# Substitutions in a minibinder against sigma-24

The target is RNA polymerase subunit sigma-24 from an unclassified Flavonifractor, possibly just one domain of it. Sigma factors direct bacterial RNA polymerase to promoters.

Target sequence: MDEAELSRRFPTGDEECLEEAVARYGQALLRYCHHILCDYHEAQDAVQTALLRAWDRRSRFRAGTNLEAWLYKLAYHACIDLLRQRKRQLFTPPPPPARGPDYIGPELREALGRLTAQERGLVFGRVMEGRHYDELARIYGQSAATLRKRYERARGKLARALTELSDTETEKEVSP

Starting design, a 76-residue minibinder: MTIKEQIKKNEKALRFYKKDKKEVEAKLKETLKKIKEGGPGMDDLKILAHFQRGWINYNKDMIRRTKERIEELKAQ

Predicted structure:
């Protein structure tokens, strides 16, 4: 099943359509959510939530439109829900020992922490995923012009944070 | 799903992660070369390198986990 057919069938499809969506987009959604949440297990939870919501709400998806952008929108909202849960905690408990991939290094994690969830998603989508602003507009529900301005500010903040963190540490030219 | 089918699925996943890691490593090499050359877009290039390193590290861990899963299944 190609991507166009999946988009057409998804609103009325059976479990085969969900399985195909997971196969096509699941790993990309996980990377996306991980860069917003900076926690692998929460990112897995956000992706599962987004896919279950997409399945439950599939009749709301307009057949033949951009299914990937719709899934990213649902994933973004799932990430927002988890971030809001963190903020309401009376204190932050010690992070559990990392049991999943901890591939966002401490420098990038700290720098991303200075950005909002939307800013993290915009920078990742533009820089790593190469997404056009019209697609980002579908994901975030804002105009391409507004998102362009927000991206430029967010990118500047992130670049300055990464430079600042590098300047306060010893030489960081060691390979992985 | 049978044990044999699970092993085959995991072997396919392992090949995917190895290939994806190799492709991102090549992209990182290009990004680092552009950083050394200097020029416009330096902020974007530096951010991209950080994301690419993260993606490489993700693939490294997925390769390890998938190998461990295959060994688990073979011990059944």
């Amino acid at each position: 099943m190609d991507e166009a057919e999946l988009s057409r069938r998804f609103p009325t499809g059976d479990e085969e359509c969900l399985e195909e969506a997971v196969a096509r987009y699941g790993q990309a959604l996980l990377r996306y959510c991980h860069h917003i949440l900076c926690d692998y297990h929460e990112a897995q939870d956000a992706v599962q939530t987004a896919l279950l919501r997409a399945w439950d709400r599939r009749s709301r998806f307009r057949a033949g439109t951009n299914l990937e952008a719709w899934l990213y929108k649902l994933a973004y909202h799932a990430c927002i829900d988890l971030l809001r849960q963190r903020k309401r905690q009376l204190f932050t408990p010690p992070p559990p020992p990392a049991r999943g991939p901890d591939y966002i290094g401490p420098e990038l994690r700290e720098a991303l922490g200075r950005l909002t969830a939307q800013e993290r998603g915009l920078v990742f989508g533009r820089v790593m995923e190469g997404r056009h602003y019209d697609e980002l507009a579908r994901i975030y529900g804002q105009s391409a012009a507004t998102l362009r301005k927000r991206y430029e500010r967010a990118r500047g903040k992130l670049a300055r944070a990464l430079t600042e963190l590098s300047d306060t540490e010893t030489e960081k030219e060691v390979s992985p | 799903m049978t044990i044999k089918e699970q092993i085959k699925k995991n072997e396919k996943a392992l090949r995917f992660y190895k290939k994806d890691k190799k492709e991102v490593e090549a992209k990182l090499k290009e990004t680092l070369k552009k950083i050394k050359e200097g020029g416009p877009g330096m902020d974007d290039l530096k951010i991209l390198a950080h994301f690419q390193r993260g993606w490489i590290n993700y693939n490294k861990d997925m390769i390890r986990r998938t190998k461990e899963r295959i060994e688990e299944l073979k011990a059944q």

The target's site includes a nonpolar patch (Leu108, Val123, Phe124, Val127, Met128, Leu158, Ala159 and Leu162), bordered by Tyr151 and Arg155. It continues past His35 to Gln27, Leu30, Arg31, Tyr40 and a loop carrying Pro101 and Tyr103. The binder lays its second helix across this surface.

All structures and effects here are computed predictions, judged at the interface, and none is measured. Each trial alters the best design so far and is compared with it.

## Trial 1: Asp43→Tyr

The binder's Asp43 rests against the target's Ala159. What does a large aromatic ring do here?

Result: The substitution is expected to reduce affinity, so Asp43 stays. Tyrosine still touches only Ala159, apparently adding bulk without finding a new partner.

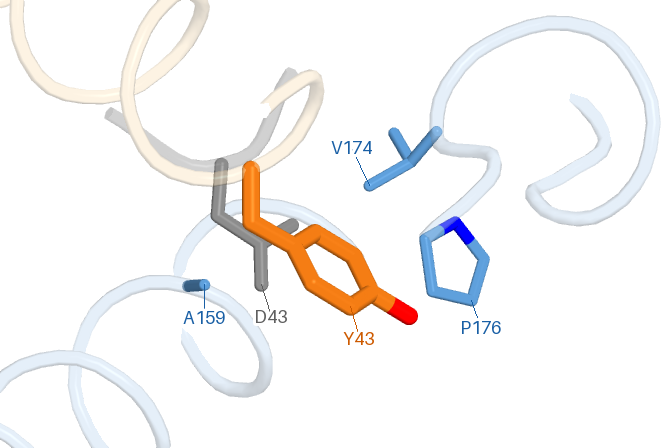
Asp43→Tyr near the target's Ala159, Val174 and Pro176, with the old side chain gray, the new one orange and target residues blue. The close-ups each come from a single predicted structure, whose polar contacts are dashed; the text counts only contacts that most of the models share.

## Trial 2: Trp55→His

The binder's Trp55 leans on the target's Arg31. How does a smaller, more polar ring compare?

Result: Histidine is expected to enhance affinity and is carried forward. It keeps the Arg31 contact, adds a hydrogen bond to it and also touches the target's Met128. A compact ring able to accept a hydrogen bond probably suits the arginine better.

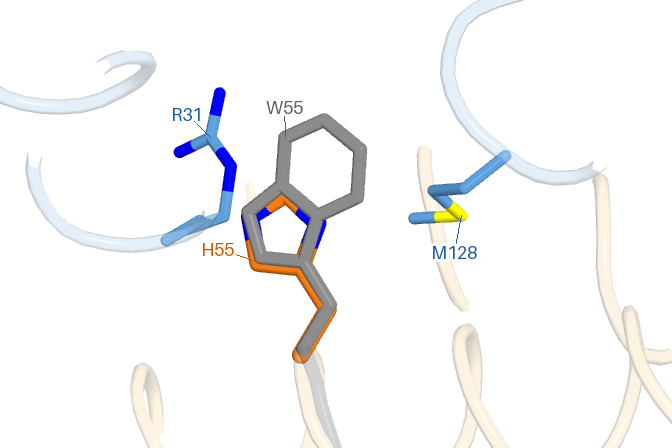
Trp55→His with the target's Arg31 and Met128.

## Trial 3: Ile47→Val

The binder's Ile47 sits against the target's Val127, Leu158 and Ala159. Does one carbon fewer matter?

Result: Valine comes out behind in the prediction, and Ile47 remains. The partners are the same, but the shorter side chain probably fills the space less well. Nearby, the binder's Asp44 gains packing against the target's Arg155 and loses its hydrogen bond to Tyr151.

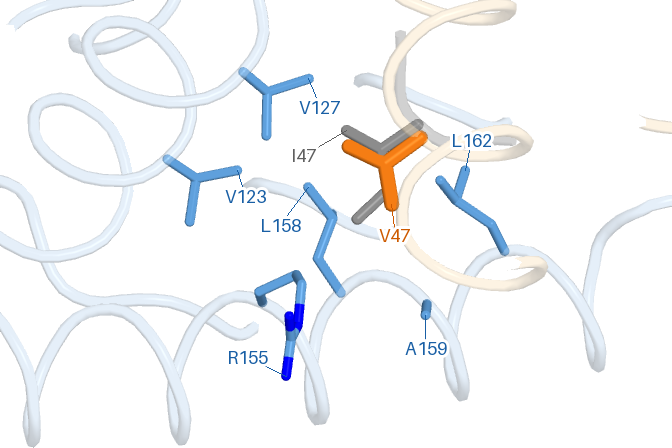
Ile47→Val among the target's Val127, Leu158, Ala159 and Leu162.

## Trial 4: Lys60→Phe

The binder's Lys60 has no lasting contact with the target. What happens with a nonpolar ring in its place?

Result: The prediction is essentially level, so Lys60 stays. Phenylalanine finds no steady partner either, which likely explains the indifference.

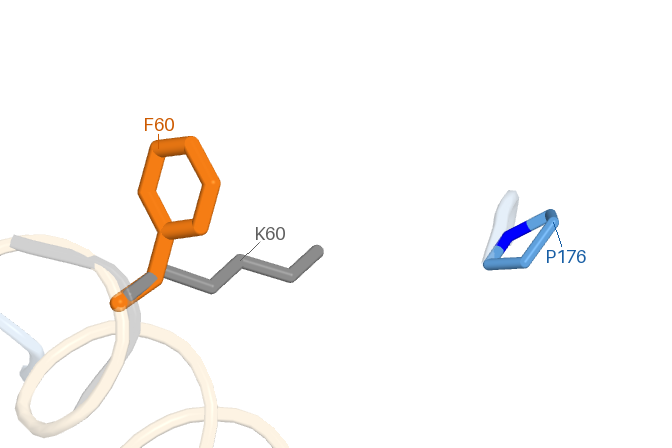
Lys60→Phe with the target's Pro176.

## Trial 5: Phe51→Asn + Arg65→Trp

The binder's Phe51 nestles among the target's His35, Leu108, Val123, Phe124, Val127 and Met128, while its Arg65 touches the target's Pro101. How does the design fare with a small amide at 51 and a bulky ring at 65?

Result: The pair is expected to reduce affinity greatly and is discarded. The binder can no longer be placed reliably, so new contacts cannot be read. Losing a ring from nonpolar surroundings is a plausible cause, but this trial cannot separate the substitutions.

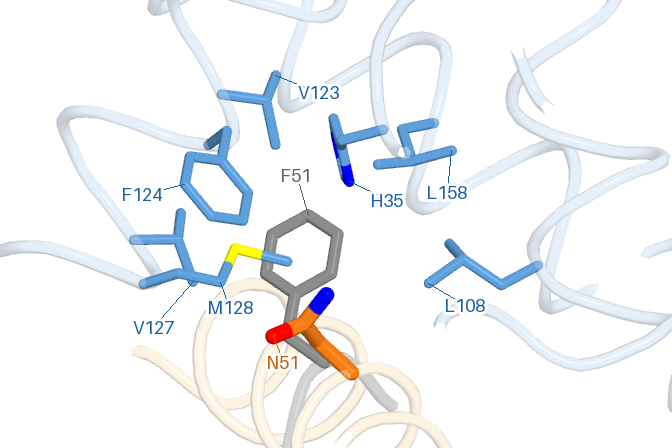
Phe51→Asn amid the target's His35, Leu108, Val123, Phe124, Val127 and Met128.

## Trial 6: Phe51→Leu

The binder's Phe51 lies in that same pocket, between the target's His35 and the nonpolar patch. Can leucine stand in for it?

Result: Leucine comes out far behind in the prediction, so Phe51 stays. It touches the target's His35, Phe124, Val127 and Met128 but no longer reaches Leu108 or Val123. Hydrophobicity alone seems insufficient without the ring's size and flat shape.

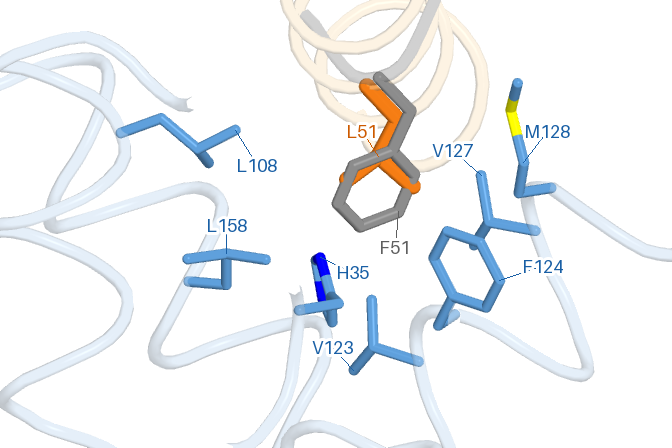
Phe51→Leu with the target's His35, Leu108, Val123, Phe124, Val127 and Met128.

## Trial 7: Phe51→His

The binder's Phe51 meets both aromatic and aliphatic target side chains, including Phe124 and Val127. What about a polar ring here?

Result: Histidine is expected to reduce affinity, though less than leucine, and is not kept. It hydrogen-bonds to the target's His35 and touches Leu108, Phe124 and Met128, but loses Val123 and Val127. The binder's Gln52 and His55 also lose the target's Met128. A flat ring and a new bond may partly offset a poorer nonpolar fit.

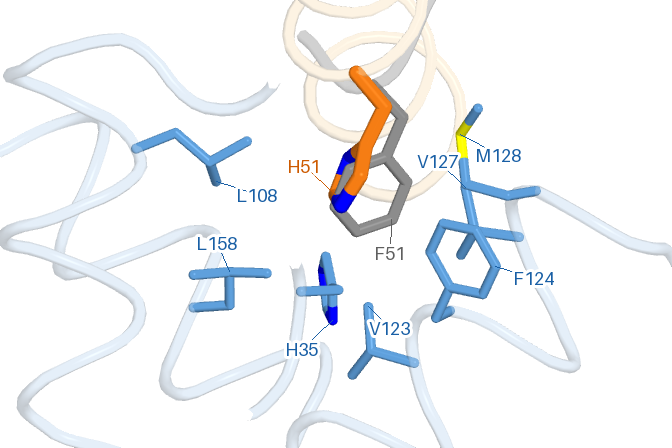
Phe51→His beside the target's His35, Leu108, Phe124 and Met128.

## Trial 8: Lys21→Tyr + Gly41→Phe

Neither the binder's Lys21, in the first helix, nor its Gly41, in a loop, touches the target steadily. What do aromatic residues do at these positions?

Result: The pair comes out ahead in the prediction, and both are carried forward. Neither new ring makes a steady target contact, but the binder's Asp61 now touches and hydrogen-bonds to the target's Tyr103. The effect may be indirect, through the binder's shape, and cannot be assigned to either substitution.

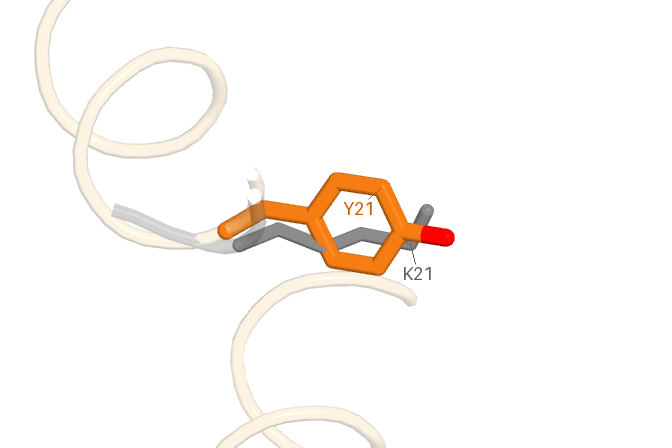
Lys21→Tyr, with no target residue close enough to be drawn.

## Trial 9: His50→Val

The binder's His50 touches the target's Leu108 and Leu162. Do these leucines prefer a small nonpolar neighbor?

Result: Predicted affinity hardly moves, and His50 stays. Valine keeps Leu108 and loses Leu162, so better-matched chemistry may be balanced by shorter reach.

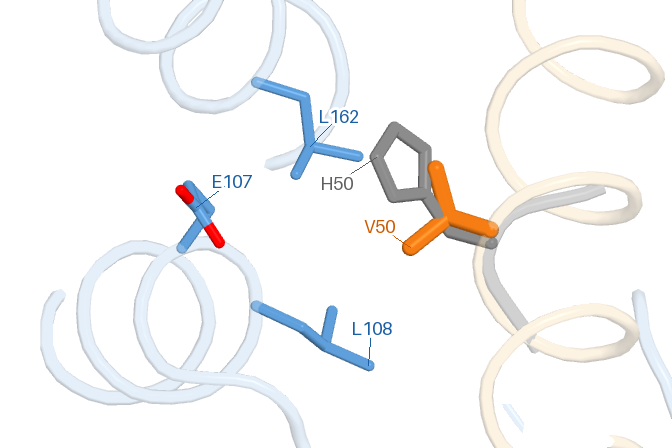
His50→Val with the target's Glu107, Leu108 and Leu162.

## Trial 10: Asp61→Val

The binder's Asp61 lies against the target's Tyr103 and hydrogen-bonds to it. What follows when the carboxylate goes?

Result: The designs are about even in the prediction, so Asp61 stays. Valine touches the target's Pro101 instead. The binder's His55 gains the target's Tyr103 but loses its hydrogen bond to Arg31, while the binder's Tyr58 trades the target's Leu30 for Pro101 and Asp102. These gains and losses appear to cancel.

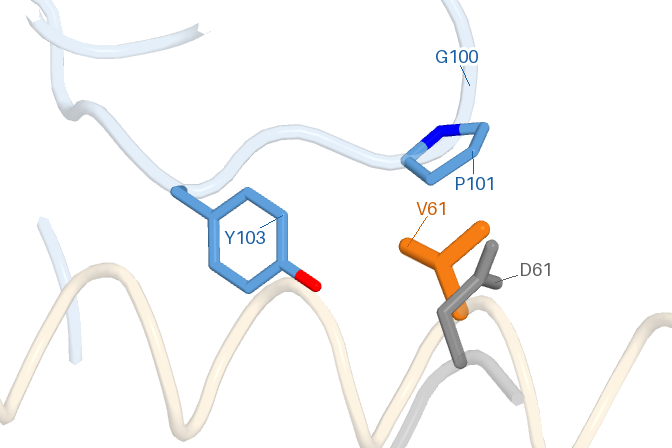
Asp61→Val beside the target's Gly100, Pro101 and Tyr103.

## Trial 11: Asp44→Pro

The binder's Asp44 forms a salt bridge with the target's Arg155. How does uncharged, rigid proline compare?

Result: No real change in affinity is expected, and proline is not adopted. It presses against Arg155, and that packing may compensate for the lost salt bridge.

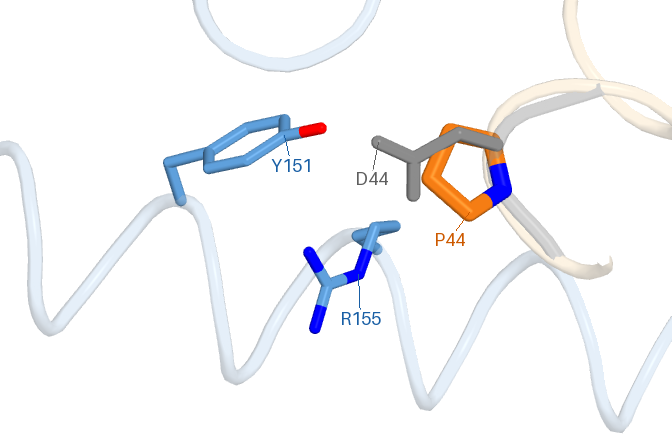
Asp44→Pro with the target's Tyr151 and Arg155.

## Trial 12: His50→Leu + Arg64→Lys

The binder's His50 spans the target's Leu108 and Leu162, while its Arg64 has no steady partner. What comes of leucine at 50 and a different positive residue at 64?

Result: The prediction shows little difference, so neither is kept. Leu50 touches only Leu162, Lys64 has no steady contact, and the binder's Ile47 loses a contact with the target's Arg155. As with valine, position 50 seems to tolerate touching just one of the leucines.

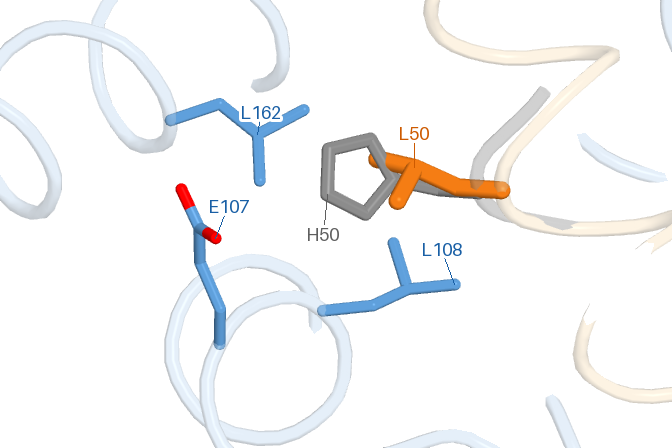
His50→Leu with the target's Glu107, Leu108 and Leu162.

## Trial 13: Tyr58→Arg

The binder's Tyr58 hydrogen-bonds to the target's Gln27 and lies against Gln27, Leu30, Tyr40 and Tyr103. How does a long, positive side chain do?

Result: Arginine roughly ties in the prediction, and Tyr58 stays. It hydrogen-bonds to the target's Gln27 and Tyr40 and touches Tyr103, but loses Leu30 and sits near the like-charged Arg31. The binder's Ile47 again loses the target's Arg155. The extra hydrogen bond may offset the repulsion and reduced packing.

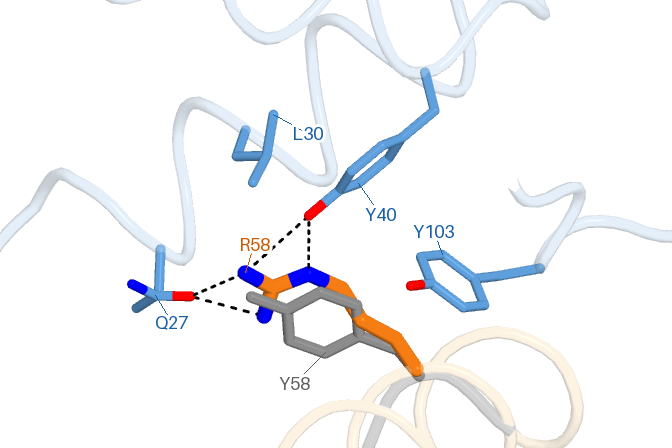
Tyr58→Arg among the target's Gln27, Leu30, Tyr40 and Tyr103.

## Trial 14: Asp44→Glu

The binder's Asp44 pairs its charge with the target's Arg155. Does lengthening it by one carbon matter?

Result: Glutamate is expected to enhance affinity and is carried forward. It keeps the salt bridge and also lies along Arg155, although the binder's Ile47 loses touch with that arginine. Aspartate offers the charge and proline the packing, and glutamate probably benefits from supplying both.

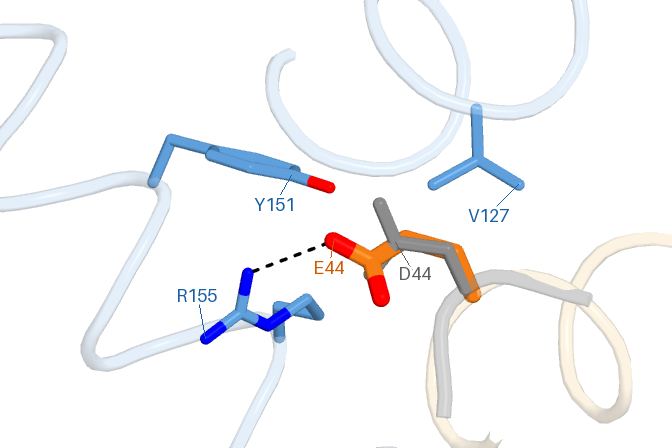
Asp44→Glu with the target's Val127, Tyr151 and Arg155.

## Trial 15: Tyr17→Ala + Tyr58→Asn

The binder's Tyr17 only grazes the target's Gln27, while its Tyr58 hydrogen-bonds to Gln27 and also meets Leu30, Tyr40 and Tyr103. What happens when both shrink?

Result: This pair comes out behind in the prediction and is dropped. Ala17 has no steady contact, Asn58 keeps only Tyr103, and the binder's Phe16 loses the target's Gln27. Asparagine may be too short to bridge this region as tyrosine and arginine do, though Ala17 could share the blame.

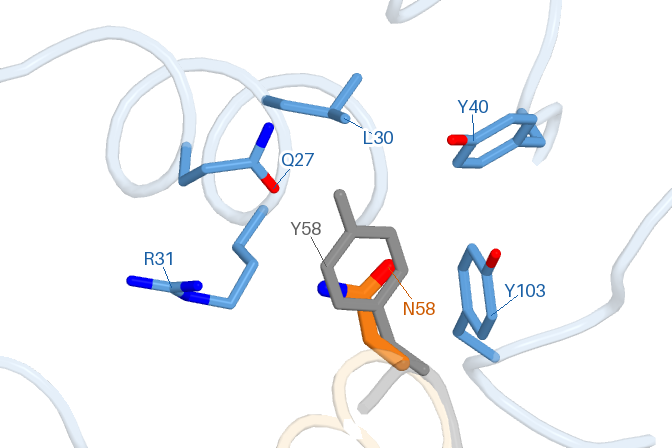
Tyr58→Asn with the target's Gln27, Leu30, Arg31, Tyr40 and Tyr103.

## Trial 16: Phe51→Leu + Asp61→Met

The binder's Phe51 occupies the pocket beside the target's His35, and its Asp61 hydrogen-bonds to the target's Tyr103. How do leucine and methionine fare together?

Result: A large reduction in affinity is expected, so neither is kept. Leu51 touches only the target's Phe124, Val127 and Met128, Met61 meets Pro101, and the binder's Tyr58 loses the target's Leu30. The binder's Asp43 and Ile47 gain the target's Arg155, and its Glu44 hydrogen-bonds to Tyr151, without making up the deficit. Leucine is the likely cause, since it also falls far behind alone.

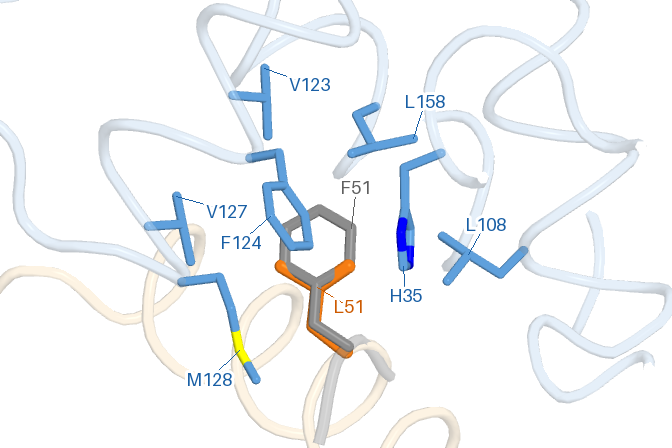
Phe51→Leu among the target's His35, Leu108, Val123, Phe124, Val127 and Met128.

## The best design

The best design carries Lys21→Tyr + Gly41→Phe + Asp44→Glu + Trp55→His. It comes out far ahead of the start in the prediction, with a confidently modelled interface.

Final sequence: MTIKEQIKKNEKALRFYKKDYKEVEAKLKETLKKIKEGGPFMDELKILAHFQRGHINYNKDMIRRTKERIEELKAQ

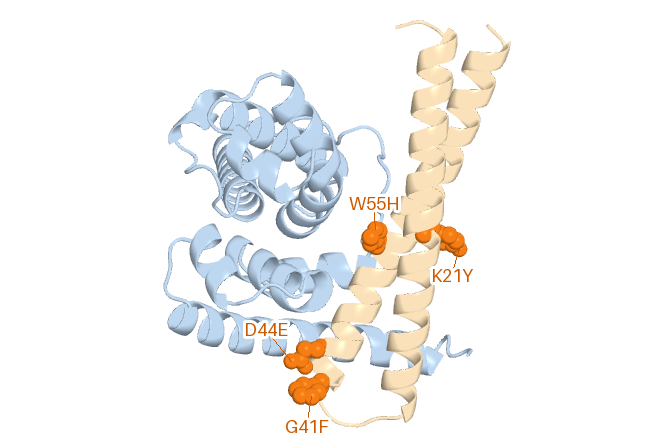
The whole final complex, with the target pale blue, the binder pale orange and side chains that differ from the start as orange spheres.

## What this target wants

The predictions favor a helix anchored on the target's nonpolar patch by phenylalanine at binder position 51 and isoleucine at 47, with the binder's Leu48 and Gln52 alongside against the target's Met128. They disfavor leucine or histidine at 51, valine at 47 and tyrosine at 43.

At the target's arginines, they favor side chains that both pack and make a polar bond: glutamate at binder position 44 for Arg155, and histidine at 55 for Arg31. Position 58 appears to need a long side chain that reaches the target's Gln27 and Tyr40, as tyrosine and arginine do.

Binder positions 50, 60 and 61 tolerate the single substitutions tried, without predicted gain. Tyr21 and Phe41 are favored as a pair, although direct contacts do not explain why.